The target was a DivIVA domain-containing protein.

Target sequence: MATDRPVAVLPPAPDGGRRVRIGGRFVGIAYRPLDVVAFVQEAGLQDWDEMDVVQSALIDWQGGGPETWEA

Starting minibinder sequence: SAETNQALFELHVAADMAITEAIRLLLAGGDEEVALEAVERARKVHAEVDKIVARYDTEIAREIRRALQKLMRKLDRELREFKRRRGLSQ

Folding the sequences together gives this model.
Amino acid sequence: MATDRPVAVLPPAPDGGRRVRIGGRFVGIAYRPLDVVAFVQEAGLQDWDEMDVVQSALIDWQGGGPETWEA
Amino acid sequence: SAETNQALFELHVAADMAITEAIRLLLAGGDEEVALEAVERARKVHAEVDKIVARYDTEIAREIRRALQKLMRKLDRELREFKRRRGLSQ
């Protein structure tokens, strides 16, 4: 699904991971919220932690929230 | 728009990087002049970014402003502690 938010976490795939896009660019596959933290920190938000990625309006959690990791 | 939100995200990143660098230098306990110069740069970048972001009345813009204000409060706390340690050293 298209989104106007800068960070998108796609629905869990059959392999249990969630593709992550920042600025529309695929940056990797997350298997837990901490992996999303790493992607966002690499993009430059160095002070972000797990609570930030769980709660931020900057992140579009598609097909299930940050607690959902199974297809 | 997606273009607007991407620009706001990039501004958020720029300010975050400047503020977190200043905090890192304050925590390192090194050269006072270097740390204070980084603090001044962080304040300037934050002010410029906040001025731009404040033009938007969206949830994303408001979240960015609050996040950067929280970071600036952390910077202010670390600056006070940095100065306290130096005052006690004299």

None of these binders was made or assayed, so every structure and every effect on binding is a prediction.

The first mutant carried E63N, in helix 3 of the binder, where the glutamate had hydrogen-bonded to the target's S56 and the backbone of its A57. It ranked lower than the starting design, which remained the incumbent. No reliable binding pose emerged, but asparagine is shorter and may have been unable to reach both partners.

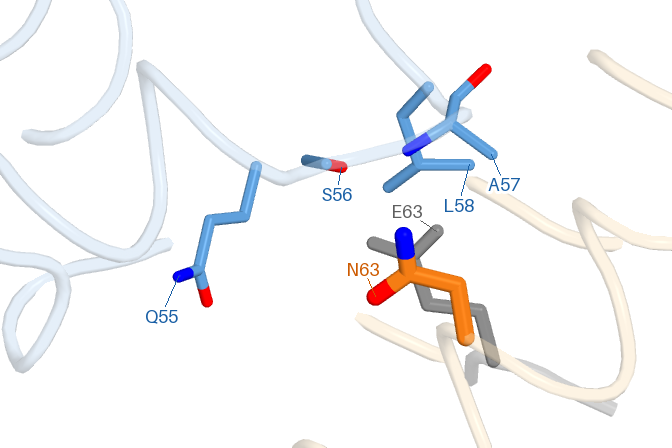
E63N beside target residues Q55 to L58, with the old side chain in gray, the new one in orange and the target's residues in blue. In every panel, a dashed line is a polar contact in that particular model; a bond that most other predictions lack is treated as absent in the text.

T20K placed a lysine in helix 1, where threonine had only grazed the target's Q46 and D47. The predicted loss was large. The mutant's placement was uncertain, and such light original contact did little to explain the result.

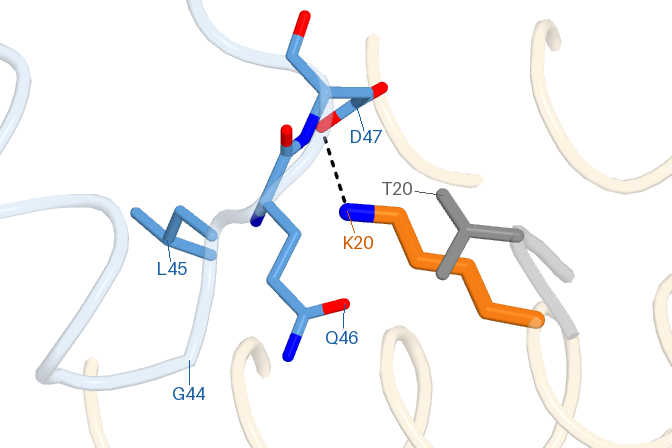
T20K beside target residues G44 to D47.

In helix 3, I64F exchanged an isoleucine resting against the target's L58 for an aromatic residue. The modelled interface deteriorated sharply, leaving no dependable pose. Both side chains are hydrophobic, so the trouble probably lay in the size or shape of the ring.

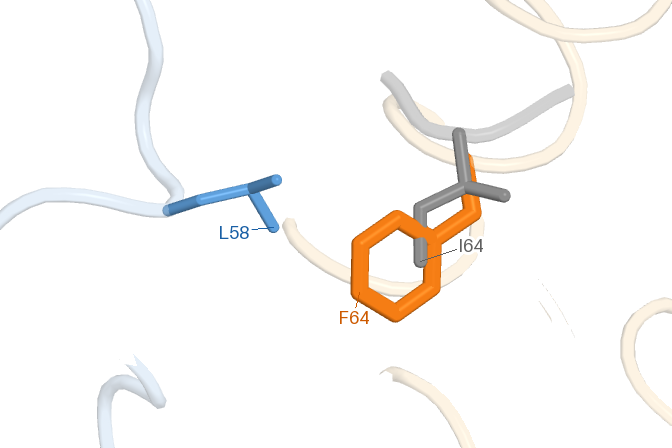
I64F with target residue L58.

E63L put leucine in place of the glutamate that bonded to the target's S56 and A57. This mutant came out far behind in the prediction. Its contacts could not be established, but a leucine side chain cannot form hydrogen bonds, which plausibly made it a poor partner for this loop.

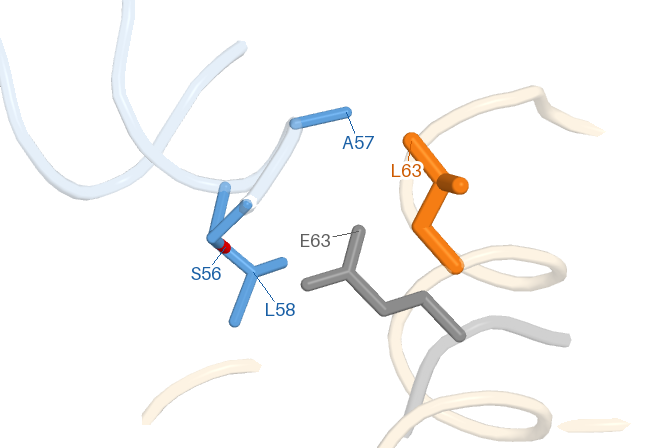
E63L with target residues S56, A57 and L58.

The binder's I60, in helix 3, also leaned on the target's L58, and I60H made it a histidine. Predicted binding was greatly reduced, and the arrangement of the complex became uncertain. A flat, polar ring was probably a poor stand-in for a branched hydrocarbon next to leucine.

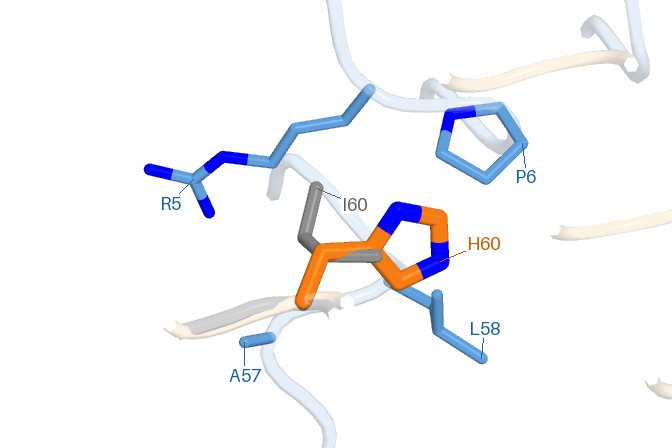
I60H laid onto the incumbent's pose, with target residues R5, P6, A57 and L58.

F9R substituted arginine for the helix 1 phenylalanine that nestled among the target's P6, I22 and L45. It ranked far lower and could not be placed with confidence. Those neighbours are nonpolar, so burying a charge among them would likely have been costly.

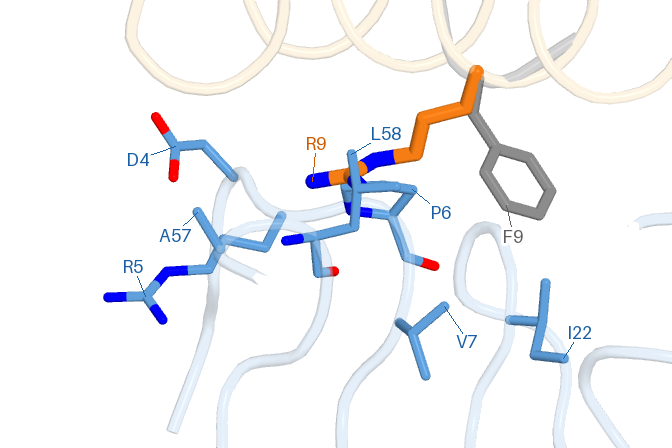
F9R laid onto the incumbent's pose, with target residues including P6, V7, I22 and L58.

One turn earlier in helix 1, N5K replaced an asparagine that hydrogen-bonded to the backbone of the target's D4. A large predicted loss followed, with no trustworthy pose. Lysine might seem a good match for an aspartate, but the original bond was to the main chain and probably depended on the reach and geometry of the short amide.

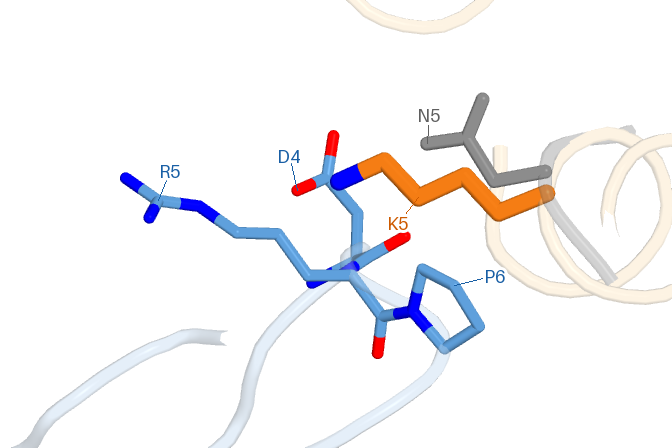
N5K laid onto the incumbent's pose, with target residues D4, R5 and P6.

I60D introduced aspartate where the binder's isoleucine had met the target's L58. The mutant fell far behind in the prediction, and its contacts were unresolved. Taken with the histidine result, this suggested that the position needed a nonpolar side chain.

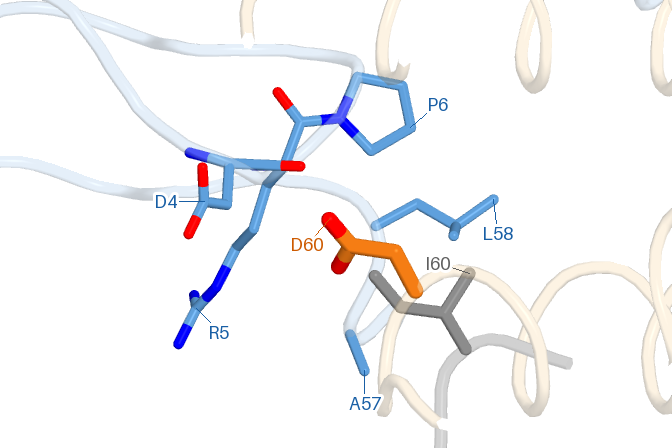
I60D with target residues D4, R5, P6, A57 and L58.

Near the binder's N terminus, A2H enlarged an alanine that lay against the target's D4. Predicted binding was reduced, so the starting design was still the incumbent. The pose was too uncertain to interpret, although a shortage of room for the ring was one possible cause.

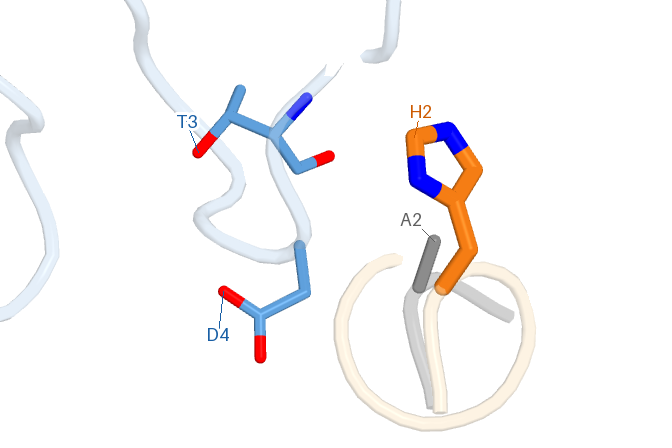
A2H with target residues T3 and D4.

R24E reversed the charge of a helix 1 residue that had no consistent contact with the target. The mutant ranked higher and became the incumbent. The glutamate made no lasting contact either, while the binder's I60 gained one with the target's A57. That distant change did not clearly account for the gain.

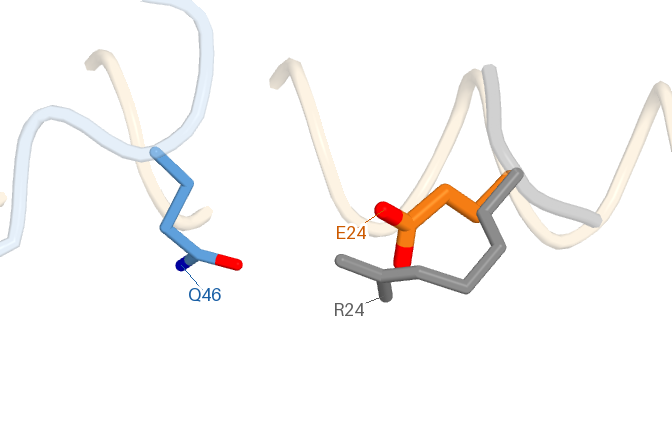
R24E with target residue Q46.

With R24E in place, A67R lengthened a helix 3 alanine that had made no stable contact with the target. The modelled interface improved greatly, and the substitution was carried forward. The arginine lay against the target's W48 and D52 and formed a salt bridge with the latter. Its long chain and positive tip probably suited this pairing of an aromatic and an acidic residue. Elsewhere, the binder's D16 no longer sat close to the like charge of the target's D47, and the binder's E63 lost its packing against the target's A57.

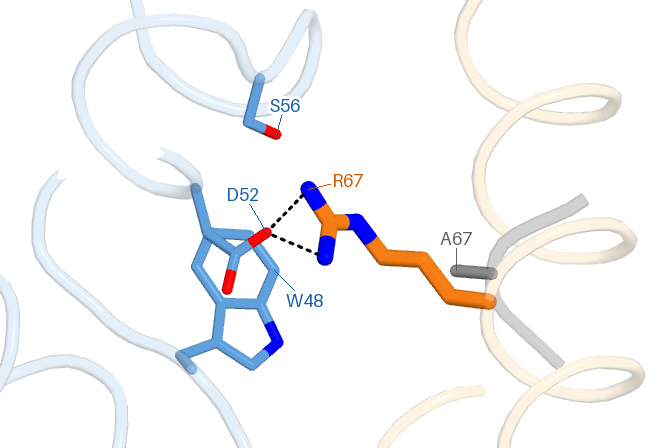
A67R with target residues W48, D52 and S56.

In the new incumbent, the binder's E63 still hydrogen-bonded to the target's S56 and A57 and also touched its L58. The E63V mutant came out behind in the prediction. Valine retained only the L58 contact, and the binder's I60 and R67 lost packing against the target's A57 and D52, respectively. New contacts from the binder's Q6 and F9 to the target's G23 and V7 evidently did not compensate. All three replacements at this position pointed to the value of glutamate's hydrogen bonds.

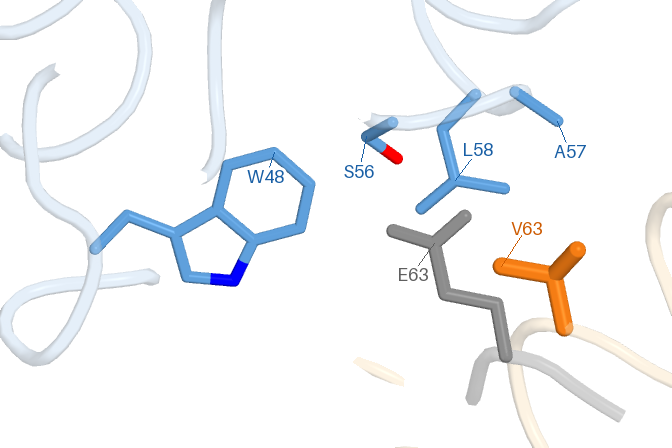
E63V with target residues W48, S56, A57 and L58.

N5Y exchanged the asparagine bonded to the backbone of the target's D4 for tyrosine. It ranked far below the incumbent, and no clear binding mode was found. Like lysine, tyrosine was probably too long to reproduce that close hydrogen bond.

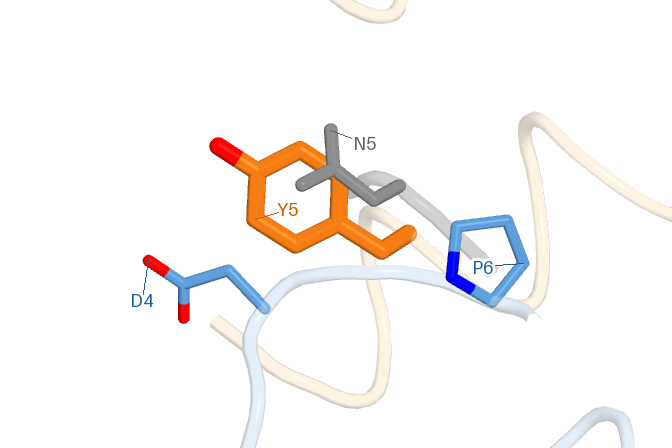
N5Y with target residues D4 and P6.

H12W enlarged a helix 1 histidine that sat against the target's L45. The result was a large predicted loss, even though tryptophan reached the target's W48 and L58 as well as L45. The contacts alone did not explain this, but the bulky indole may have crowded the middle of the interface.

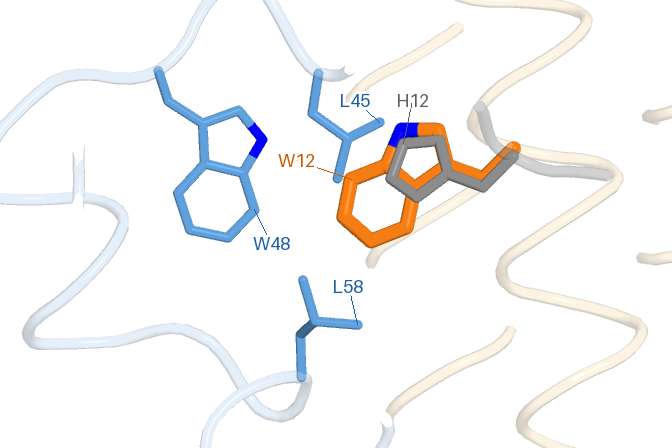
H12W with target residues L45, W48 and L58.

E59D shortened a helix 3 glutamate that rested on the target's A57, while preserving its charge. Predicted binding was essentially unchanged, and the incumbent stayed. Aspartate only brushed A57, suggesting that close packing there contributed little.

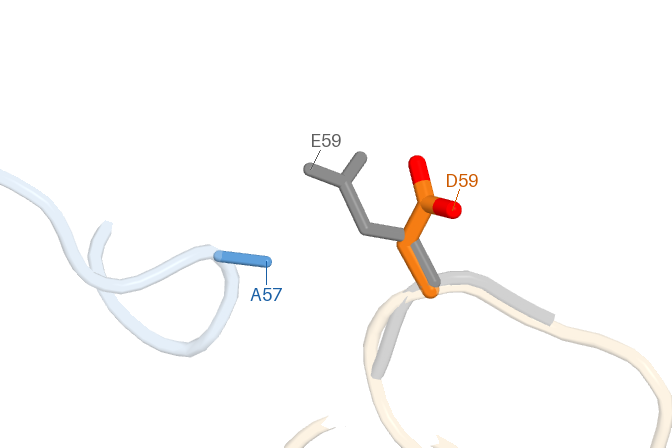
E59D with target residue A57.

The binder's D16, in helix 1, touched the target's L45 and hydrogen-bonded to the backbone of its Q46. With D16Y, the modelled interface deteriorated. Tyrosine spread across the target's L45, D47 and W48 and hydrogen-bonded to D47. The binder's T20 also gained a hydrogen bond to the target's Q46, and its I64 a contact with the target's L58. However, the binder's F9 and E63 lost contact with that leucine, and its L71 with the target's D47, so accommodating the ring may have disturbed more useful packing.

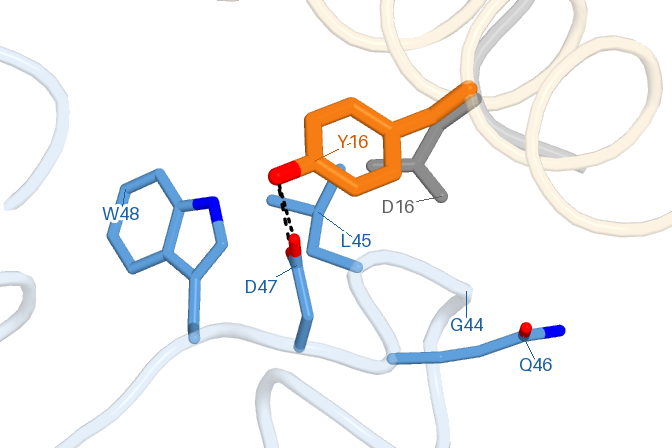
D16Y with target residues G44 to W48.

D16S put serine in place of the same aspartate, beside the target's L45 and Q46. This mutant came out ahead in the prediction and became the incumbent, retaining R24E and A67R. Serine hydrogen-bonded to the target's D47, while the binder's F9 and H12 gained contacts with the target's V7 and W48, respectively. Removing a negative charge near D47 may have helped, but tyrosine had done that too, so serine's small size was probably what separated them.

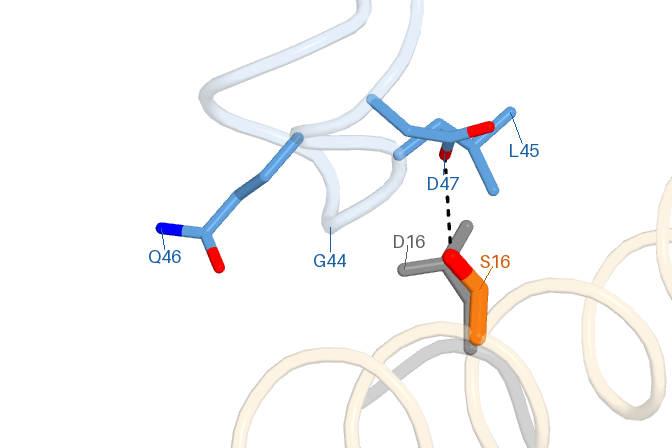
D16S with target residues G44 to D47.

H12L replaced the binder histidine that now touched both L45 and W48 of the target. It ranked about level with the incumbent and was not kept. Leucine contacted only L45, and the binder's S16 lost its hydrogen bond to the target's D47. Either those lost interactions were modest, or leucine's hydrophobic fit offset them.

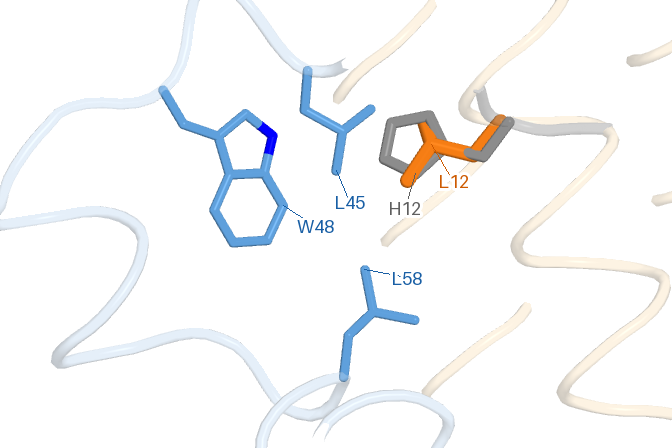
H12L with target residues L45, W48 and L58.

R67A restored alanine in place of the arginine that lay against the target's W48 and paired with its D52. Predicted binding was sharply reduced, and arginine was retained. Alanine made no lasting contact, which supported the inference that the arginine's own interactions had produced the earlier gain.

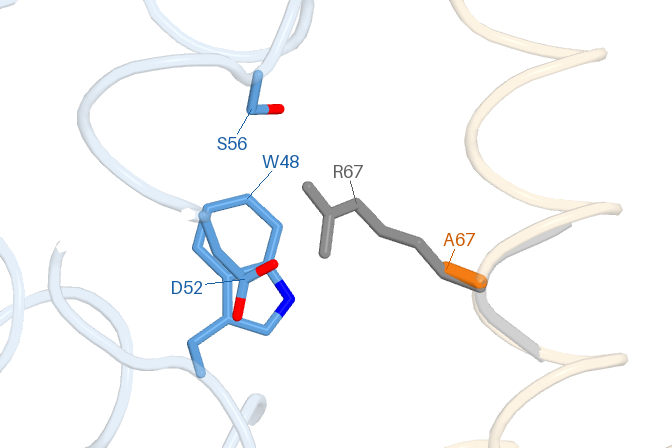
R67A with target residues W48, D52 and S56.

The best design overall combined R24E, A67R and D16S. It ranked far higher than the starting design, and its interface was predicted with confidence.

Final sequence: SAETNQALFELHVAASMAITEAIELLLAGGDEEVALEAVERARKVHAEVDKIVARYDTEIAREIRRRLQKLMRKLDRELREFKRRRGLSQ

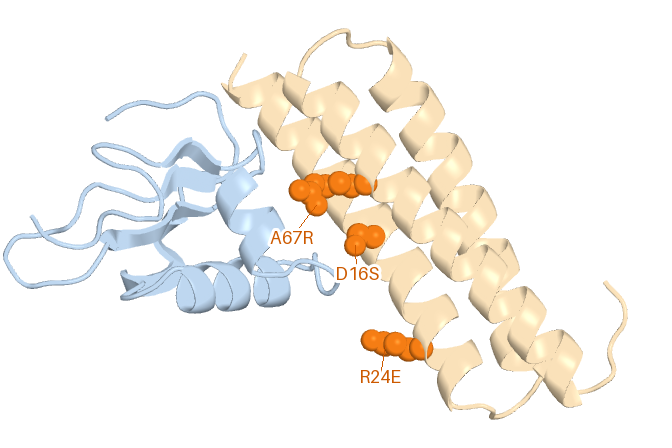
The final complex, with the target in pale blue, the binder in pale orange and the side chains introduced by D16S, R24E and A67R as orange spheres.

Against this target, the predictions favored a nonpolar core supplied by helices 1 and 3. The binder's F9 sat among the target's P6, V7, I22, L45 and L58, while the binder's I60 and I64 presented branched aliphatic side chains to that same L58. Binder residues V13, M17 and L71 also made contact, but were never varied.

Around this core, the predictions favored polar side chains of the right length: asparagine at binder position 5 for the backbone of the target's D4, glutamate at 63 for its S56 and A57, and arginine at 67 for its W48 and D52. Small, neutral serine was preferred at binder position 16, and glutamate at 24 for reasons that remained unclear. Position 12 accepted histidine or leucine, and position 59 either acidic residue.

The predictions disfavored charged or polar replacements at binder positions 9 and 60, replacement of the glutamate at 63, and removal of the arginine at 67. They also penalized the larger side chains tried at 2, 5, 12, 16, 20 and 64, even where the added bulk touched more of the target.